Side-chain changes in an antibody Fv designed against a CENP-V/GFA domain

The target was a CENP-V/GFA domain-containing protein.

Target sequence: MEYKGSCHCGKISFVAQGELTEALSCNCSICQRKGSLLWFLPTDQVDISVQENALASYQFNKHVIDHHFCNTCGIHPYATGIDAKGKQMYAINIRCIDDLDLESIKINHFDGRSV

Starting Fv: VH: EVQLVQSGAEVKKPGSSVKVSCKASGYTFTDYLMSWVRQAPGQGLEWMGVIFLGEDYINYAQKFQGRVTITADESTSTAYMELSSLRSEDTAVYYCARGQPPDEDEPPYWGQGTLVTVSS VL: NFMLTQPHSVSESPGKTVTISCTRSSGSITLVDVQWYQQRPGSAPTTVIYENNKRPSGVPDRFSGSIDSSSNSASLTISGLKTEDEADYYCQSSAILIPYFVFGGGTKLTVL

The predicted pose of the binder on its target:
């Protein structure tokens, strides 16, 4: 399945390929404030487009995850990190997916406060 | 053939440091994560940390943060683990373990282990 | 952080089948891989299962691994048990998006 989404103003957009039946809700300090619902994909299943240098990034803690957001509208469409094999991965915020029925998606809660 | 050959057993006094080496052969050293794992007598396996030269990545288990330093030398394909401020409870066998590559179908492999004894 | 919980011990007779469980406390086990290691007394661990269900070369096909998403757990199954299978068995997995690893507490397998 192909899913398209963007930040609110459209300057950061994505196309993601995969099966979307579940998403992760993390309660760590940044995720608690963002409210992101995360769908994890390898890099070859995600294409990111950025207009007008709108992409900004934030790291905290051990600097292992980059949280990407639009510097115009403030929306966080995705994060990036490295999996257990050293492969680059995307965490897509499914709240940014166009016309997605969020009620059809199983939400798994994860306690990230101690990571 | 993948091989991980560790340095020999060590006896240390409390408050000192130990540095264990793990020489890798049979694969491209920078393409794989290398973990350090310890096992106290009669206890389970305990992950200490990991290094990945391909992405300049190092991470440590929270318990060892501030006492463990993991390094590697690409030119000799050798990983190192240094544990400082040693205590008697640090007496254990220390293992290096190579992870799996991101795009290849290969298992993890283990070194033979290095016994570190901390006694006064 | 998360934990991997294994039974402390299991036992079974030669020729029978045993299953060792490994339950993940938080985050979906389907988003990561599970490895299984065998450790005989006095020896280093060796890999018997990697990436949930794959066997390294030289590991007999009577060793198998599986994932159960509904219970958020992995299992190691050993059929046709032999006395040489008597060992400690550890599951291992990772955090999501971070190379950060956790071992289960280990399971002592006794073959009676």
């Amino acid at each position: 399945m192909e899913y398209k989404g963007s930040c609110h103003c459209g300057k950061i957009s994505f196309v993601a390929q995969g099966e979307l039946t579940e998403a992760l809700s993390c309660n760590c300090s940044i995720c608690q404030r963002k409210g992101s619902l995360l769908w994890f994909l390898p890099t070859d299943q995600v294409d990111i487009s950025v207009q007008e240098n709108a992409l900004a990034s934030y790291q905290f803690n051990k600097h292992v995850i980059d949280h990407h957001f639009c510097n115009t509208c403030g929306i966080h469409p995705y994060a990036t990190g490295i999996d257990a094999k050293g492969k680059q991965m995307y965490a897509i915020n499914i709240r940014c997916i166009d016309d997605l029925d969020l009620e059809s998606i199983k939400i798994n809660h994860f306690d990230g406060r101690s990571v | 053939e993948v091989q991980l050959v560790q340095s020999g057993a060590e006896v240390k006094k409390p408050g000192s440091s130990v540095k264990v080496s793990c020489k890798a052969s049979g694969y491209t050293f920078t393409d794989y994560l290398m973990s350090w794992v310890r096992q106290a007598p009669g206890q389970g396996l305990e992950w200490m940390g990991v290094i990945f030269l391909g992405e300049d990545y190092i991470n440590y288990a929270q318990k060892f943060q501030g006492r463990v330093t993991i390094t590697a030398d690409e030119s000799t394909s050798t990983a190192y683990m240094e544990l400082s401020s040693l205590r008697s409870e640090d007496t254990a066998v220390y293992y290096c373990a190579r992870g799996q590559p991101p795009d290849e179908d290969e298992p993890p492999y283990w070194g033979q282990g290095t016994l570190v004894t901390v006694s006064s | 952080n998360f934990m991997l919980t294994q039974p402390h011990s299991v036992s079974e007779s030669p020729g029978k089948t045993v299953t060792i469980s490994c339950t993940r406390s938080s985050g979906s086990i389907t988003l990561v891989d599970v490895q299984w290691y065998q450790q005989r007394p006095g020896s280093a661990p060796t890999t018997v299962i990697y990436e949930n269900n794959k066997r390294p070369s030289g590991v007999p096909d009577r060793f198998s691994g599986s994932i159960d998403s509904s219970s958020n757990s992995a299992s190691l199954t050993i059929s046709g048990l032999k006395t040489e299978d008597e060992a400690d068995y550890y599951c291992q997995s990772s955090a999501i998006l971070i190379p950060y690893f956790v071992f289960g507490g280990g399971t002592k397998l006794t073959v009676l």

None of these binders was made or tested; all structures and binding effects are predictions.

The first mutant put isoleucine in place of VL Leu31 in CDR-L1 and alanine in place of VL Pro99 in CDR-L3 (each chain is numbered sequentially, and residues without VH or VL are the target's). The leucine had rested on Phe40, the proline on Ile82. With both changes, engagement was predicted to be preserved, and the starting design remained the parent. The alanine still touched Ile82, while the isoleucine left Phe40, a loss perhaps offset by new packing elsewhere.

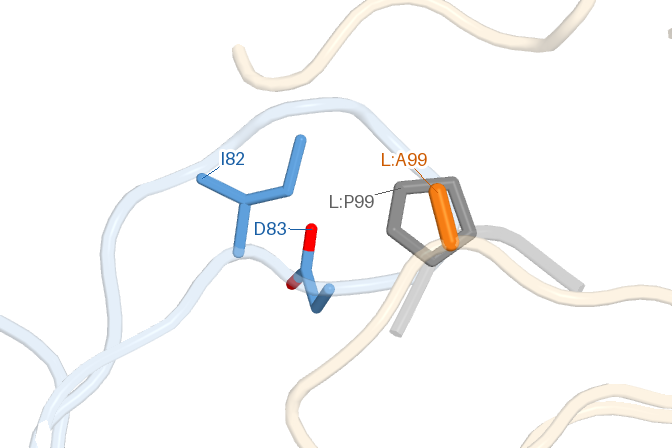
Alanine (orange) in place of VL Pro99 (gray), with target Ile82 and Asp83 in blue. Only one of the repeated predictions is pictured each time, with dashes for its possible hydrogen bonds; a bond that most other predictions lack is treated as absent in the text.

Next came proline in place of VL Ile96 and valine in place of VL Leu97, in CDR-L3. Both old residues had touched Phe40, and the leucine also reached Ile65, Gly81 and Met89. With this pair, predicted binding improved, and the mutant became the parent. The proline lay against Phe110, and the valine kept only Phe40. Proline may have usefully stiffened the loop, but neither change was tried alone.

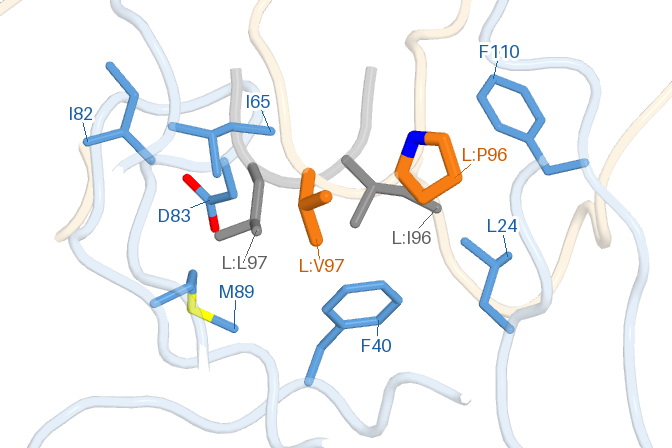
Proline and valine in place of VL Ile96 and VL Leu97, with target Phe40, Ile65, Met89 and Phe110.

Tryptophan went in place of both VH Glu55 in CDR-H2, which had touched Ile82 and hydrogen-bonded to Gln88, and VL Phe101 in CDR-L3, which had touched Ala84. Per the model, this probably impaired recognition, so the parent stayed. VH Trp55 lay against Ile82 and Gln88 and hydrogen-bonded to the Gly86 backbone, while VL Trp101 found no lasting contact. Losing the Gln88 bond or the Ala84 packing could have contributed.

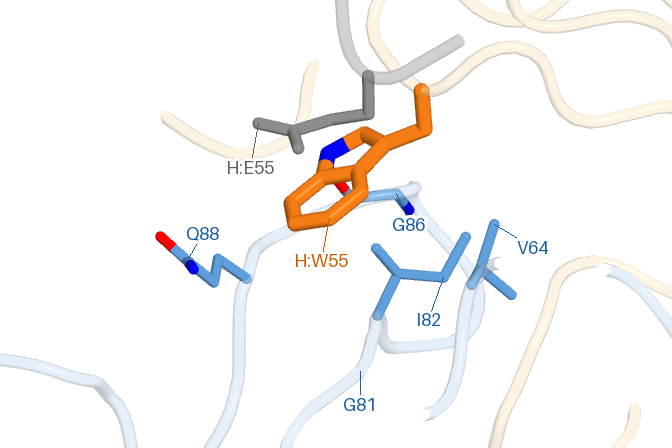
Tryptophan in place of VH Glu55, with target Ile82, Gly86 and Gln88.

Another mutant had threonine in place of VH Pro102 in CDR-H3 and leucine in place of VL Tyr100 in CDR-L3. The proline had leaned on Lys85 and Lys87, the tyrosine on Val115. The changes hurt predicted binding and were dropped. Threonine kept both lysines and added Gly86, but leucine only grazed Val115, suggesting that the aromatic ring's reach mattered.

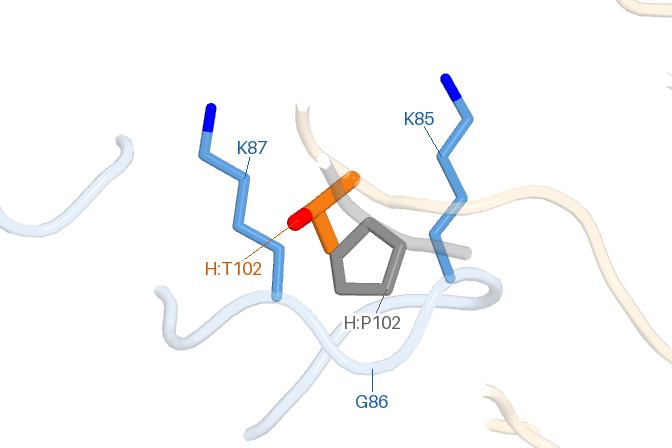
Threonine in place of VH Pro102, with target Lys85, Gly86 and Lys87.

Phenylalanine was tried in place of VL Ile98, a CDR-L3 residue that had touched Val64 and Val115 and shared a backbone hydrogen bond with Ile82. If the binder took this on, engagement was expected to be preserved; the parent stayed. The ring added Ile65 while the backbone bond disappeared, possibly an even trade.

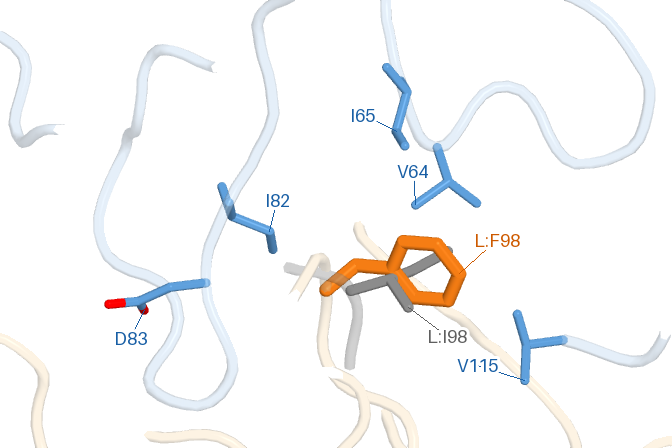
Phenylalanine in place of VL Ile98, with target Val64, Ile65, Ile82 and Val115.

Aspartate went in place of VH Glu104, a CDR-H3 residue with no persistent target contact. With aspartate, modelled binding held steady, and the parent was retained. The shorter side chain kept the charge and likewise stayed clear of the target, which probably explains the indifference.

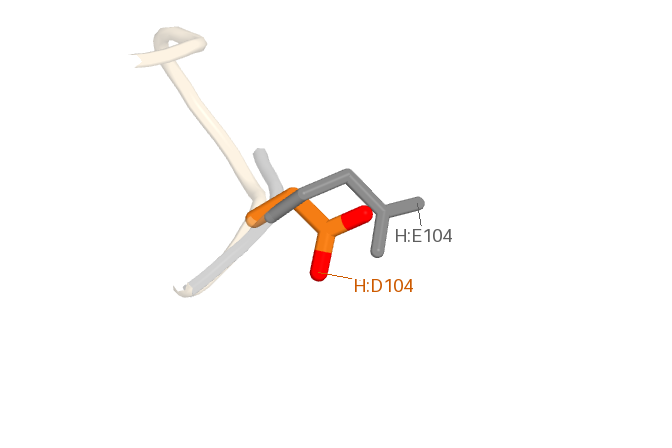
Aspartate in place of VH Glu104, with no target residue near enough to show.

Valine was put in place of VH Tyr57, which had lain against Val64 and Ile82 from CDR-H2. Per the model, this probably left recognition intact, and the parent stood. Valine kept only Ile82, but new contacts elsewhere, including a hydrogen bond from the VH Tyr60 backbone to Lys62, may have compensated.

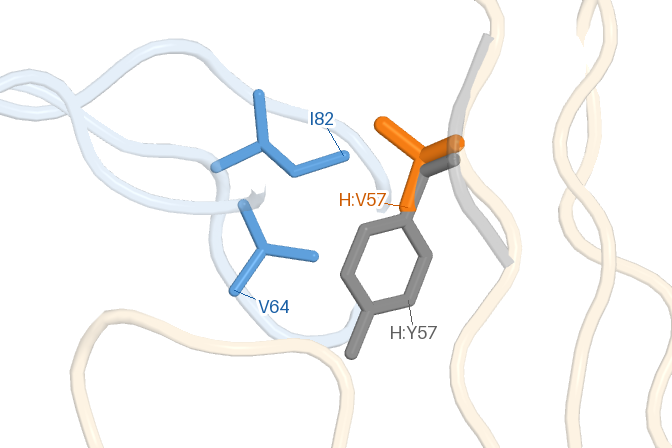
Valine in place of VH Tyr57, with target Val64 and Ile82.

Back in CDR-L3, leucine went in place of VL Val97 and proline in place of VL Ile98. The valine had touched only Phe40; the isoleucine had met Val64, Val115 and the Ile82 backbone. The changes helped predicted binding, giving a new parent. The restored leucine spanned Phe40, Ile65, Gly81, Ile82 and Met89, while the proline gave up the backbone bond and covered Val64, Ile65 and Val115. Together they probably buried more of this hydrophobic surface.

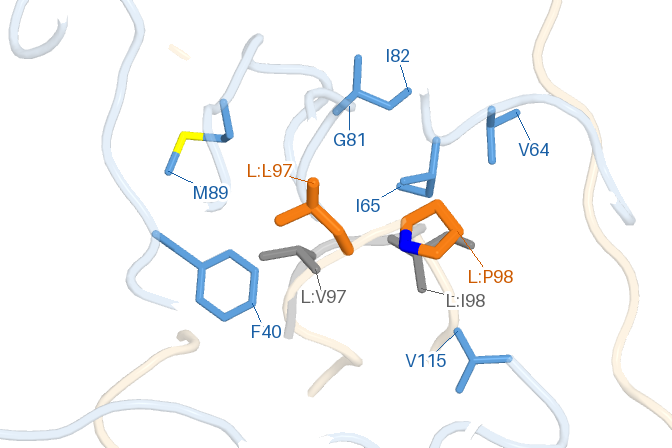
Leucine and proline in place of VL Val97 and VL Ile98, with target Phe40, Val64, Ile65, Met89 and Val115.

The next mutant carried leucine in place of VH Tyr57, beside Val64 and Ile82, and histidine in place of VL Leu97, in the patch around Phe40. With both, engagement was predicted to be severely impaired, and the mutant was discarded. VH Leu57 kept the tyrosine's partners, whereas VL His97 lost Gly81 and Ile82. A polar ring amid Phe40, Ile65 and Met89 was the likelier cause, particularly as VH position 57 had tolerated valine.

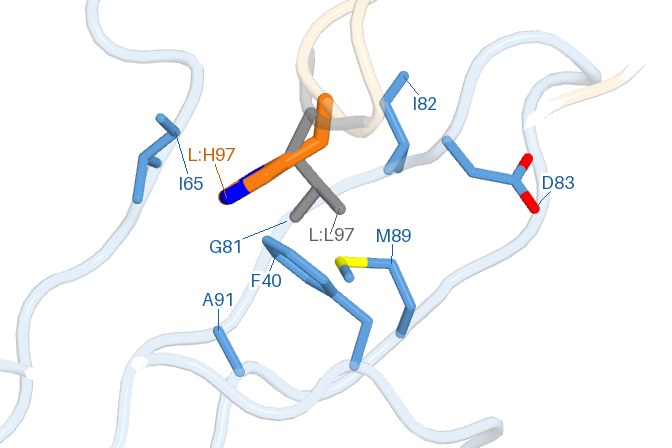
Histidine in place of VL Leu97, with target Phe40, Ile65, Gly81, Ile82 and Met89.

Methionine in place of VL Pro98 came with isoleucine in place of VL Phe101. The proline had covered Val64, Ile65 and Val115, and the phenylalanine Ala84. With these changes, computed binding weakened, so the parent stayed. Methionine regained the backbone bond to Ile82 but lost Ile65, and isoleucine scarcely reached Ala84. The bond apparently could not make up for poorer packing or a looser loop.

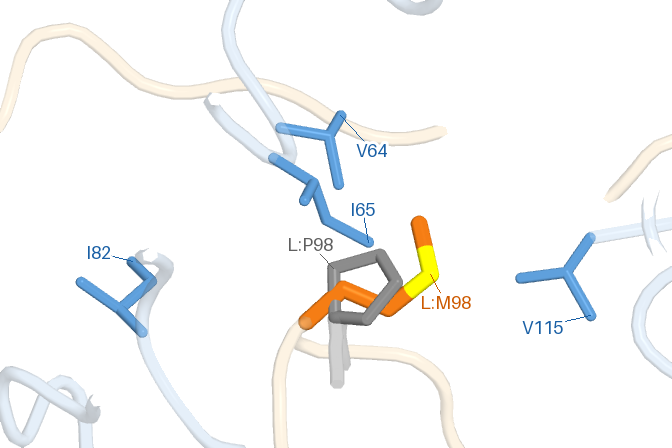
Methionine in place of VL Pro98, with target Val64, Ile65, Ile82 and Val115.

Lysine then went in place of VH Gln100, which had touched Lys85 from CDR-H3, and histidine in place of VL Tyr100, which had touched Val115. Per the model, the pair probably impaired recognition, and it was not kept. The lysine brought a positive charge close to Lys85, and the histidine had no stable contact. Repulsion, lost packing or both could have been responsible.

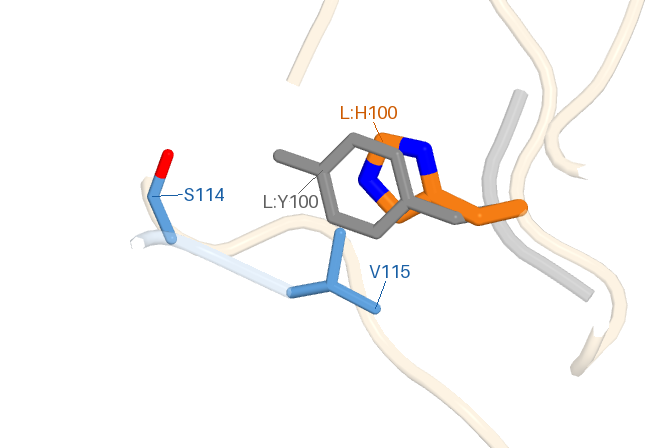
Histidine in place of VL Tyr100, with target Ser114 and Val115.

Alanine in place of VL Pro99 returned, this time alone. In this parent the proline had rested on Ile82, Asp83 and Ala84. The change helped predicted binding and was carried forward. Alanine formed a backbone hydrogen bond with Ile82, plausibly using the amide hydrogen that proline lacks. In the first mutant, VL Ile98 could still supply such a bond, which may explain why alanine showed no benefit there, although the accompanying change clouded that comparison.

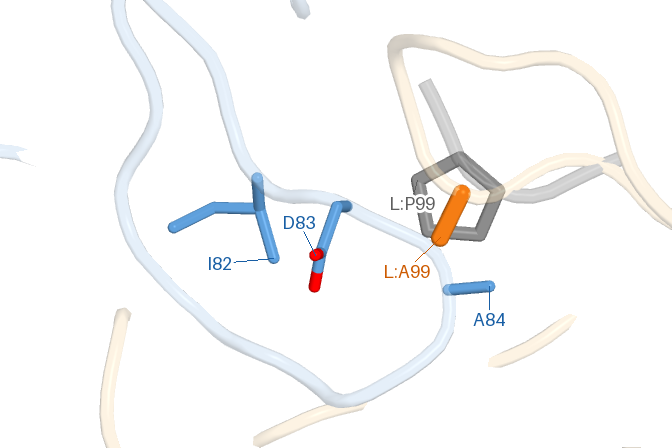
Alanine in place of VL Pro99, with target Ile82, Asp83 and Ala84.

Tyrosine was tried in place of VH Asp103, which had only brushed Lys87 from CDR-H3. If the binder adopted it, engagement was expected to be preserved, and the parent remained. The ring settled against Lys87, but that packing may have been worth no more than a negative charge near the lysine.

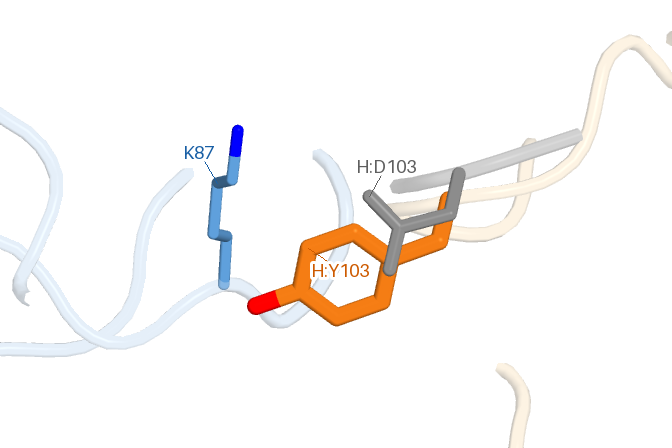
Tyrosine in place of VH Asp103, with target Lys87.

In CDR-L3, phenylalanine went in place of VL Ser94, which had hardly reached Ala84, and tryptophan in place of VL Pro98, which had covered Val64, Ile65 and Val115. With these, predicted binding weakened sharply, and both were dropped. Phenylalanine met Ala84, and tryptophan exchanged Val64 for Phe110. Between them, VL Ala95 lost Val115, VL Pro96 lost Phe110 and VL Leu97 lost Ile82, suggesting that the added bulk unseated the loop.

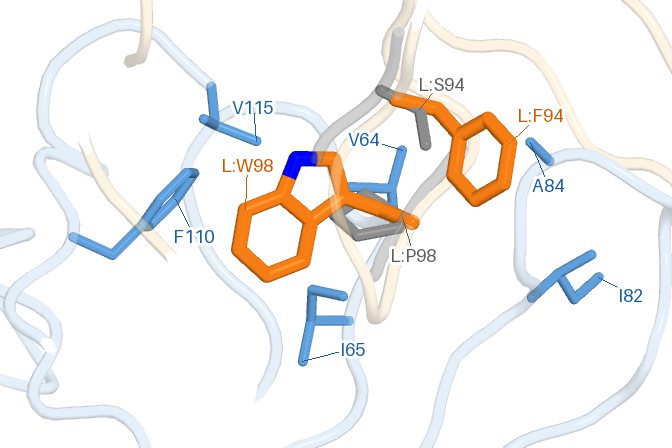
Phenylalanine and tryptophan in place of VL Ser94 and VL Pro98, with target Ile65, Ala84, Phe110 and Val115.

Proline was put in place of VH Leu33, which had lain against Lys85 from CDR-H1. Per the model, this probably impaired recognition, so the leucine stayed. Proline left Lys85 and merely skimmed Ala84. Although VH Phe52 picked up both residues, leucine probably covered the lysine's hydrocarbon stem better.

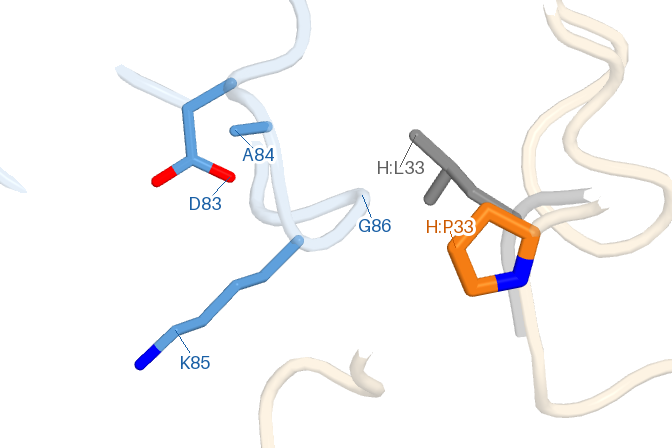
Proline in place of VH Leu33, with target Ala84 and Lys85.

Leucine went in place of VL Ala95, which had sat against Val115 in CDR-L3. The change hurt modelled binding and was set aside. Leucine touched Phe110 instead, and VL Pro96 lost that contact, as though the larger side chain had crowded out its neighbor.

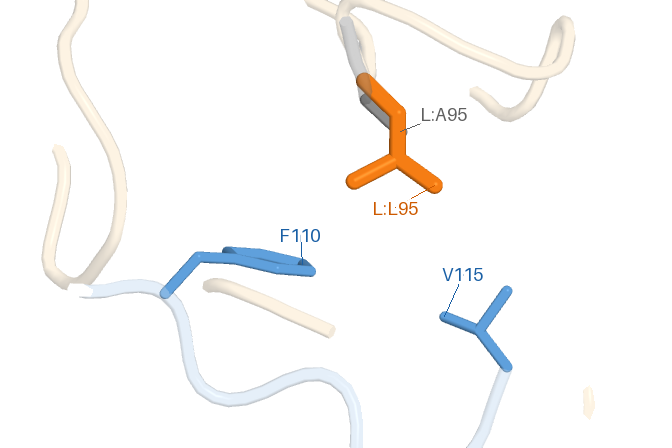
Leucine in place of VL Ala95, with target Phe110 and Val115.

Threonine in place of VH Tyr57 was paired with alanine in place of VH Pro102. The tyrosine had touched Val64 and Ile82, the proline Lys85 and Lys87. With both changes, engagement was predicted to be impaired, and the parent stood. Threonine made only glancing contact with Ile82, while alanine kept both lysines and added a backbone hydrogen bond to Lys85. Lost hydrophobic contact or a more flexible CDR-H3 may have outweighed that bond.

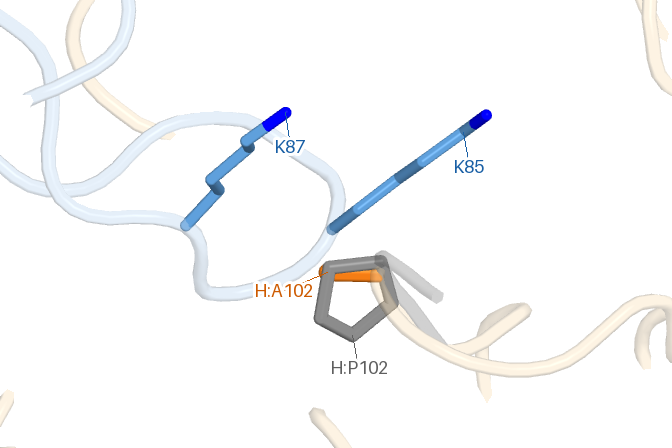
Alanine in place of VH Pro102, with target Lys85 and Lys87.

The best design overall had proline in place of VL Ile96, proline in place of VL Ile98 and alanine in place of VL Pro99. It was predicted to bind far better than the start, with a confidently modelled interface.

Final Fv: VH: EVQLVQSGAEVKKPGSSVKVSCKASGYTFTDYLMSWVRQAPGQGLEWMGVIFLGEDYINYAQKFQGRVTITADESTSTAYMELSSLRSEDTAVYYCARGQPPDEDEPPYWGQGTLVTVSS VL: NFMLTQPHSVSESPGKTVTISCTRSSGSITLVDVQWYQQRPGSAPTTVIYENNKRPSGVPDRFSGSIDSSSNSASLTISGLKTEDEADYYCQSSAPLPAYFVFGGGTKLTVL

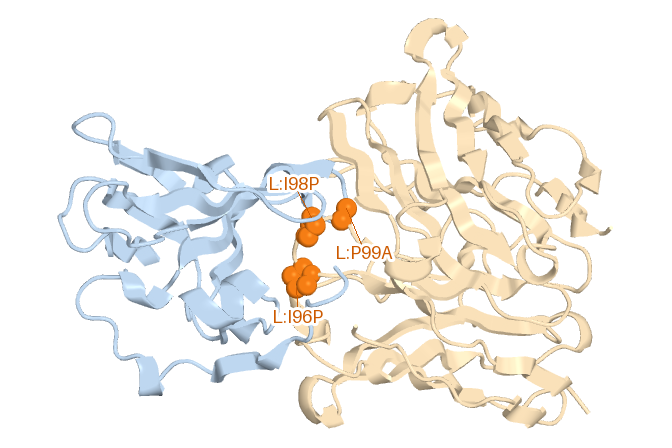
The final complex, with the target pale blue, the binder pale orange and side chains that differ from the start as orange spheres.

The predictions favored a compact CDR-L3 fitted to the target's hydrophobic surface: small VL Ala95 against Val115, VL Pro96 against Phe40 and Phe110, aliphatic VL Leu97 among Phe40, Ile65 and Met89, VL Pro98 over Val64 and Ile65, and VL Ala99 offering its backbone to Ile82. Aromatic VL Tyr100 and VL Phe101 seemed worth keeping, as did VH Pro102, though each was replaced only in paired changes. Around Lys85, the favored arrangement combined nonpolar cover from VH Leu33 with salt bridges from VL Asp33 and VL Glu51, two acids that were never varied. VH positions 57, 103 and 104 each tolerated a lone change. The predictions argued against extra bulk at VL position 95 and, less directly, against large rings at VL positions 94 and 98 together, a polar residue at VL position 97, and positive charge beside Lys85.